The target was the DUF3572 domain-containing protein.

Target sequence: MPFSADRAEVLGLKALTWLAGNEELLPIFLGSSGASLSDLRDRVNDPEFLGAVLDFLLMDDSWVMAFCDHEGVPYPSLVEARATLPGGEQVHWT

Starting antibody Fv, with heavy (HC) and light (LC) chains each numbered sequentially: VH: QVQLVETGGGLVQPGGSLRLSCEASEITISDYNMTWVRQAPGKGLEWVSLITKRGRSVLSDSLKGRFTVSRDNSKNTMNLEMNSLRAGDTAVYYCARADSDVGLAADVWGQGTTVTVSS VL: AIQLTQSPSSLSASVGDRVTITCQATHDIEDSLNWYQQKPGKAPKLLIYDASNLHTGVPSRFSGSGFGTTFTFTISSLQPEDIATYFCHQNLPLPYIFGPGTKVEIK

A model of the two together, with the target as the first chain:
Amino acid sequence: MPFSADRAEVLGLKALTWLAGNEELLPIFLGSSGASLSDLRDRVNDPEFLGAVLDFLLMDDSWVMAFCDHEGVPYPSLVEARATLPGGEQVHWT
Amino acid sequence: QVQLVETGGGLVQPGGSLRLSCEASEITISDYNMTWVRQAPGKGLEWVSLITKRGRSVLSDSLKGRFTVSRDNSKNTMNLEMNSLRAGDTAVYYCARADSDVGLAADVWGQGTTVTVSS
Amino acid sequence: AIQLTQSPSSLSASVGDRVTITCQATHDIEDSLNWYQQKPGKAPKLLIYDASNLHTGVPSRFSGSGFGTTFTFTISSLQPEDIATYFCHQNLPLPYIFGPGTKVEIK
């Protein structure tokens, strides 16, 4: 079942919320993405930004597991949500 | 003038359900982020939920699974559905607009509707 | 999640006095700190947004300052109609958080 755009955006927003409360990961995200602290407020309505948040979490399996366990969602849900958000199609899969 | 009016409060037993509505006038509700905030008697303000301009919602972690926020653009309303109510949910419930022109602060508030959970 | 504290929790001052309230955040929120006034039995009212910007129609005796984790709210000359509880509010990251409030009374 493909993820709906609505579900993908909601999951992205939850990921942003979780990431914003993670003292260890938030600075790494900001540094690697070039995002600013103000983006956490100003881009909650931006599906491309939410996609970037999911991209960040998907760099490390342990981060995916921690977030998904927090939300009570299956681990594949992040990959599915990312694929649905803008910029989600990838040329190569691992 | 912009107005928000909450309705649907009342007395309910523990485990019960209520549906609150926030009706806006003089604005189109889908042009803004909207929020629910509650205040227990004699206590401070507690954020409940956000619904974004795009219609996506986030609830406070302590309330997810029990509460649902939604928007009905045809009626220009935001709704809060509350299930499995507990004594700790007793509060005045406010809806508020978060306007980007004022840093997404809550610049317009309704008068509130009172929910009392008592056996 | 971000925590906010306010000090003092209550105060009593005379008309014309300068009143200062402090809000502390546990994490850097830049200037995403807002101040609200709530009179008994009424909804909150926005006074200051983004730490220092006066909302439309708010008297100039109200002001705010701060950046990062420490914020100050000031009433330059307290008036009788300023009896209320004042809340700070952070809206940088979700979840949004309100401070516990400061009750201001006239002695």

All structures and binding changes were computed by a predictive model rather than measured.

## Mutant 1

HC N33F, in CDR-H1, caused a large predicted loss of affinity. HC Asn33 had hydrogen-bonded to target Asn45, whereas the mutant could not be placed reliably on the target. A phenyl ring cannot make that bond and may have been too bulky. The starting sequence remained the working design.

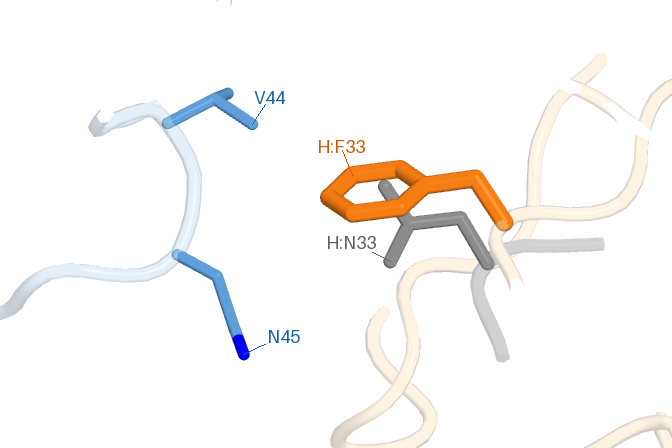
HC N33F beside target Val44 and Asn45, with the old side chain gray, the new one orange and target residues blue. Throughout, dashed lines are the polar contacts of just the one model drawn; the text goes by what most predictions agree on, which may be fewer bonds.

## Mutant 2

Predicted affinity rose with HC T52N and K53A (CDR-H2), HC L104Y (CDR-H3) and LC D31N (CDR-L1), and all were carried forward. HC Asn52 hydrogen-bonded to the backbone of target Val44, where threonine had bonded to target Asn45. HC Ala53 kept its backbone bond to target Asn45, which needs no particular side chain, although HC Arg54 stopped packing there. HC Tyr104 lay against target Arg41 as leucine had, perhaps offering the cation a favorable aromatic face. LC position 31 made no lasting contact either way. No single replacement could be credited.

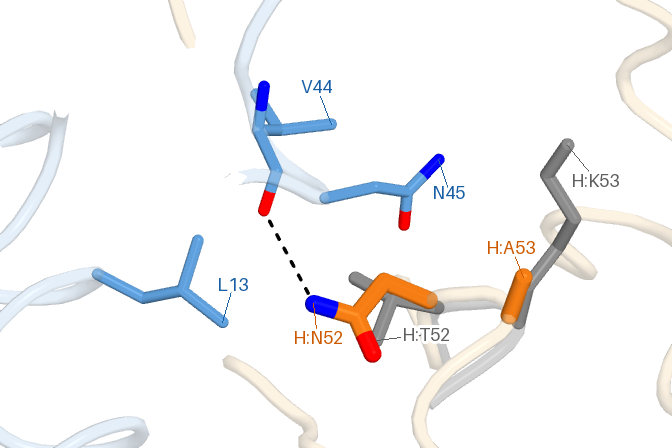
HC T52N and K53A with target Leu13, Val44 and Asn45.

## Mutant 3

HC S57N, in CDR-H2, left predicted affinity essentially unchanged and was not kept. Serine had only grazed target Val10 and Leu13, and asparagine merely extended that light touch to target Lys14.

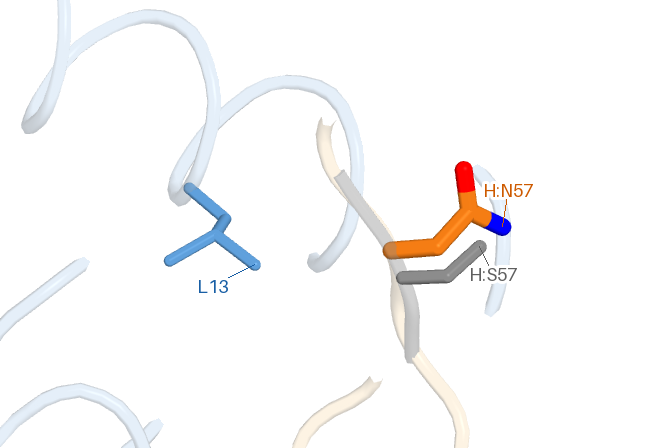
HC S57N near target Leu13.

## Mutant 4

Combining HC N33Y, L50K, R56D and Y104F lowered predicted affinity sharply, and the set was discarded. No dependable complex emerged, so explanations were tentative. In CDR-H2, HC Arg56 had formed salt bridges with target Asp6 and Glu9, which aspartate would be expected to repel. HC Tyr33 also put a ring where phenylalanine had fared poorly.

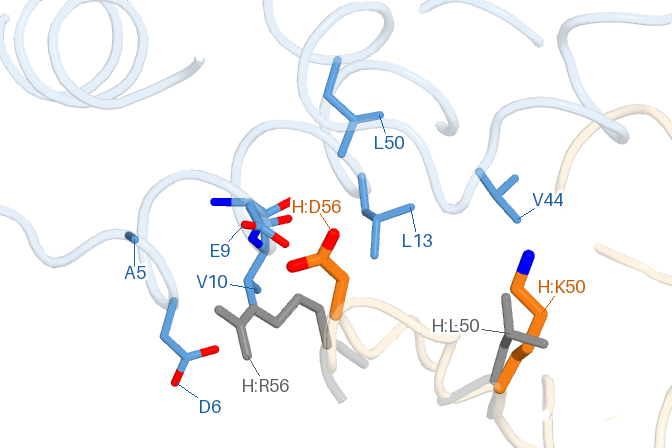
HC R56D and L50K, overlaid on the earlier pose, with target residues including Asp6, Glu9 and Val44.

## Mutant 5

HC N52S and R56F, together with LC E30L (CDR-L1) and L94Y (CDR-L3), produced a large predicted loss and were dropped. The binding geometry was again uncertain. HC Phe56 could not pair with the target's acids, but the other replacements also altered residues that had touched target Val44, Asn45, Leu37 and Thr17, leaving the cause unresolved.

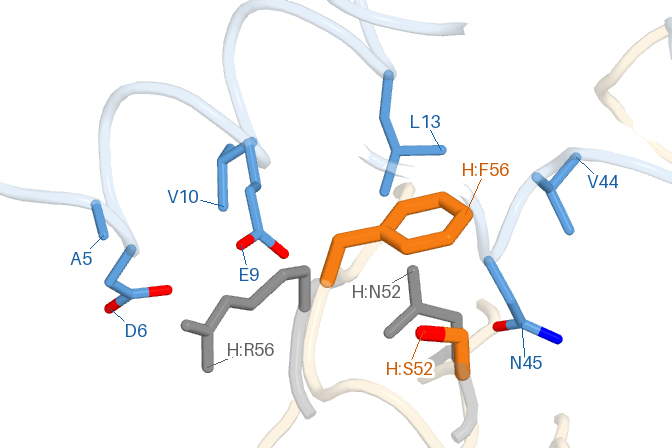
HC R56F and N52S, overlaid on the earlier pose, with target residues including Asp6, Glu9, Val44 and Asn45.

## Mutant 6

With HC R56K and LC N91D (CDR-L3), predicted affinity fell steeply, and the working design stood. HC Lys56 kept the salt bridge to target Asp6 but not to Glu9. LC Asp91 formed a salt bridge with target Arg41, which asparagine had only brushed, while neighboring LC Leu92 lost its backbone hydrogen bond to that arginine. The added ion pair may have disturbed an existing fit.

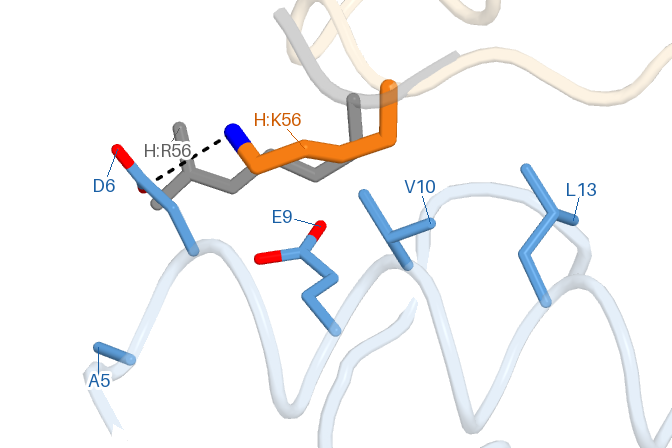
HC R56K with target Ala5, Asp6, Glu9, Val10 and Leu13.

## Mutant 7

A large predicted loss followed HC R54Y (CDR-H2) and G103R (CDR-H3), and neither was retained. HC Tyr54 rested on target Asn45 and Pro47 but lacked arginine's salt bridge to target Glu9. HC Arg103 paired with target Asp42, yet gave up glycine's backbone bond to target Arg41 and brought a like charge close to it. Either change could have been costly.

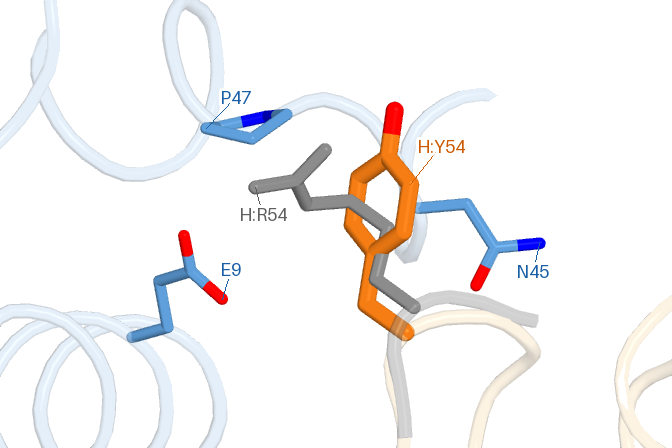
HC R54Y with target Glu9, Asn45 and Pro47.

## Mutant 8

HC N33D with LC D50E (CDR-L2) reduced predicted affinity and was set aside. Both positions kept their interactions, a hydrogen bond to target Asn45 and a salt bridge to target Arg41, respectively. Elsewhere, hydrogen bonds from HC Asp61 to target His70 and from HC Gly103 to target Arg41 disappeared, suggesting that even conservative replacements could shift the fit.

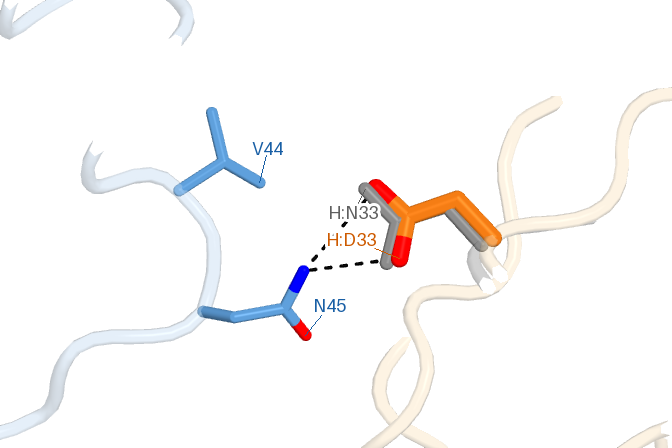
HC N33D with target Val44 and Asn45.

## Mutant 9

HC N52T and R56K gave a predicted gain and entered the working design. The restored HC Thr52 hydrogen-bonded to target Asn45 instead of the Val44 backbone. HC Lys56 again bridged to target Asp6 but not Glu9, while HC Arg54 added packing against target Glu9 and Asn45 and a backbone bond to the latter. Because lysine was tolerated here, LC N91D became the likelier cause of the loss in mutant 6, although HC position 52 also differed.

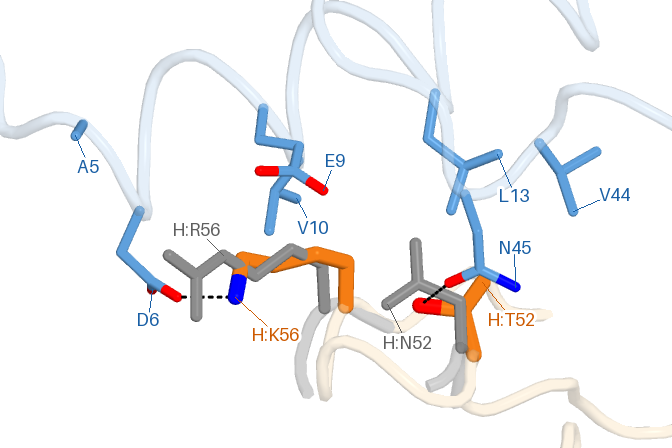
HC R56K and N52T with target residues including Asp6, Glu9, Val44 and Asn45.

## Mutant 10

HC V58L alone, in CDR-H2, raised predicted affinity and was adopted. Valine had contacted target Leu13, and leucine reached target Lys14 as well. The longer nonpolar side chain probably covered this helical surface better, even though LC Leu94 drew away from target Thr17.

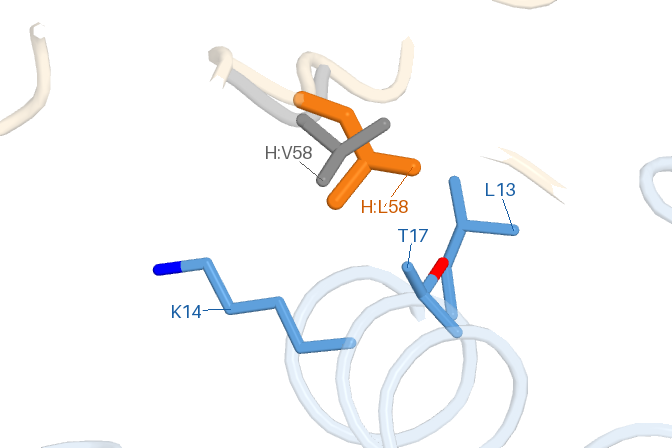
HC V58L with target Leu13, Lys14 and Thr17.

## Mutant 11

Predicted affinity dropped markedly with HC N33I and R54G plus LC S32M (CDR-L1) and L92K (CDR-L3), and none was kept. The model settled on no credible arrangement. The replacements removed side chains that had bonded to target Asn45, Glu9 and Arg41, and put a positive charge where LC Leu92 had met target Leu37, near Arg41. Their separate effects were unknown.

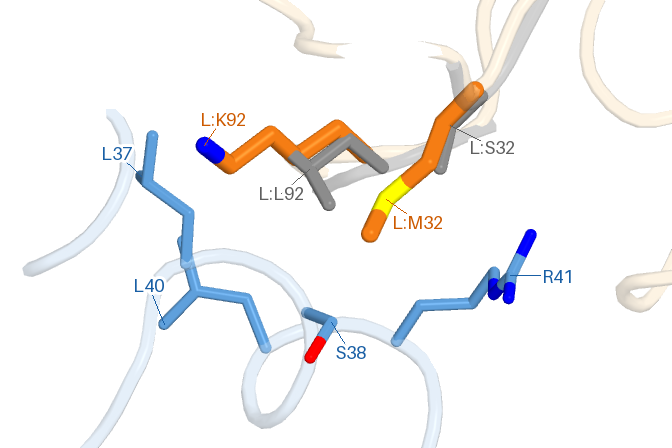
LC L92K and S32M, overlaid on the earlier pose, with target Leu37, Ser38, Leu40 and Arg41.

## Mutant 12

HC G55H and L58I, both in CDR-H2, brought a predicted loss and were not adopted. HC Ile58 kept leucine's contacts and added target Thr17, and HC Lys56 regained a salt bridge to target Glu9. However, HC Ala53 lost its backbone bond to target Asn45, and HC Arg54 no longer packed against Glu9. HC position 55 had no stable target contact before or after, but losing its flexible glycine may have reshaped the loop.

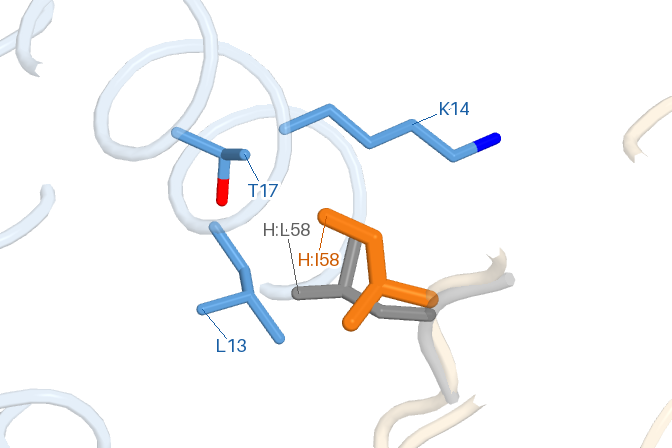
HC L58I with target Leu13, Lys14 and Thr17.

## Mutant 13

Predicted affinity fell with LC H27K and E30P (CDR-L1) and LC P93A and L94F (CDR-L3), so the working design was unchanged. LC Lys27 exchanged histidine's hydrogen bond to target Glu23 for a salt bridge and bonded to the target Gly21 backbone. LC Pro30 still met target Leu37, and LC Phe94 settled against target Thr17. Packing loosened between LC position 93 and target Ala20, and between HC Leu58 and target Lys14. These mixed changes did not clearly explain the decline.

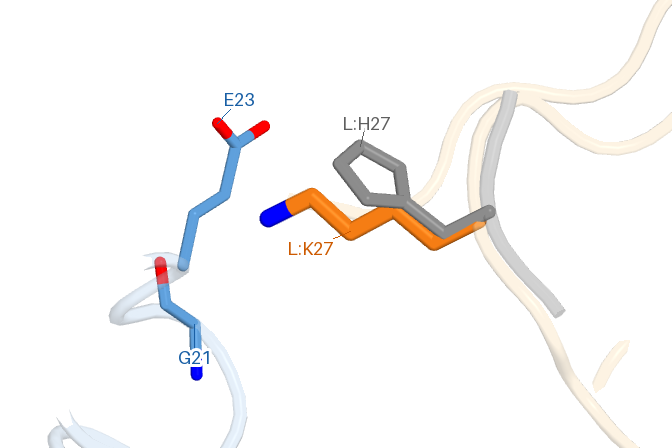
LC H27K with target Gly21 and Glu23.

## Mutant 14

LC S32D and D50G led to a large predicted loss and were rejected. LC Asp32 turned serine's hydrogen bond with target Arg41 into a salt bridge, but LC Gly50 gave up the existing one, and LC Asp28 lost contact with target Leu37. An acid at the new position apparently could not stand in for LC Asp50, though neither replacement was tested alone.

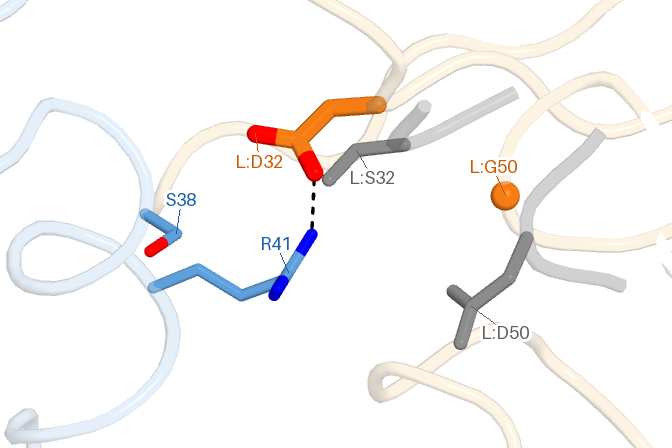
LC S32D and D50G with target Ser38 and Arg41.

## Mutant 15

HC R54S and K56A with LC S32N and L94F sharply decreased predicted affinity and were not carried forward. The salt bridges to target Asp6 and Glu9 vanished, although HC Ser54 hydrogen-bonded to target Glu9 and Asn45. LC Asn32 bonded to target Ser38 and Arg41, and LC Phe94 touched target Val44, but LC Leu92 lost its backbone bond to Arg41. The new neutral contacts probably did not offset the missing charge pairs.

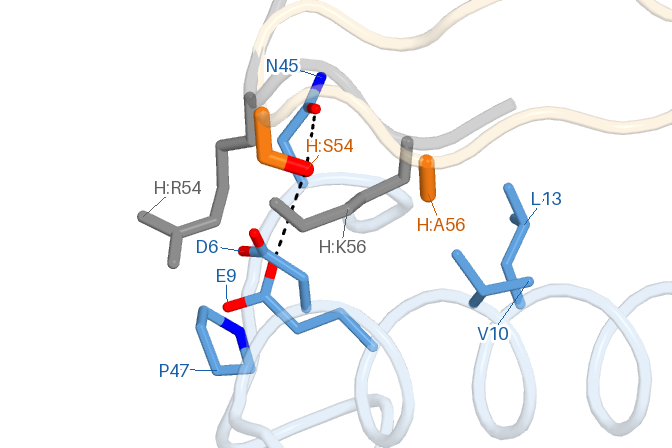
HC K56A and R54S with target residues including Asp6, Glu9, Asn45 and Pro47.

## Final design and target preferences

Mutant 10 was the best design overall, with a confidently modelled interface and much higher predicted affinity than the start. It carried HC K53A, R56K, V58L and L104Y and LC D31N.

Final sequence: VH: QVQLVETGGGLVQPGGSLRLSCEASEITISDYNMTWVRQAPGKGLEWVSLITARGKSLLSDSLKGRFTVSRDNSKNTMNLEMNSLRAGDTAVYYCARADSDVGYAADVWGQGTTVTVSS VL: AIQLTQSPSSLSASVGDRVTITCQATHDIENSLNWYQQKPGKAPKLLIYDASNLHTGVPSRFSGSGFGTTFTFTISSLQPEDIATYFCHQNLPLPYIFGPGTKVEIK

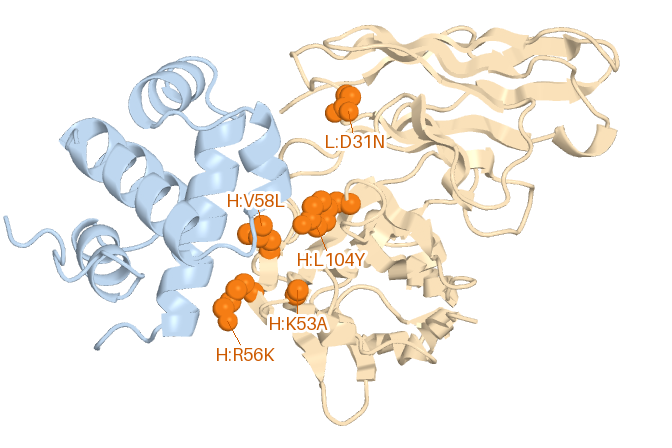
The final complex, with the target pale blue, the binder pale orange and side chains that differ from the start as orange spheres.

The predictions favored basic residues at HC 54 and 56, facing target Glu9 and Asp6, with lysine sufficient at 56. Target Asn45 was best served by the small polar side chains of HC Asn33 and Thr52 and by the backbone of HC 53 and 54. Leucine at HC 58, against target Leu13 and Lys14, was the only replacement shown to give a predicted gain by itself.

Around target Arg41, the favored arrangement combined an acid at LC 50, serine at LC 32, packing from HC Tyr104, and backbone bonds from HC Gly103 and LC Leu92. LC Asp28, Glu30 and Leu92 covered target Leu37, while LC His27 met target Glu23 and HC Lys64 paired with target Glu71.

The predictions disfavored a bulky nonpolar residue at HC 33. Less certainly, since these changes came in combination, they disfavored removing the positive charges from CDR-H2, replacing HC Gly55 or Gly103, and adding or moving charges around target Arg41. New salt bridges repeatedly accompanied predicted losses when established contacts disappeared alongside them.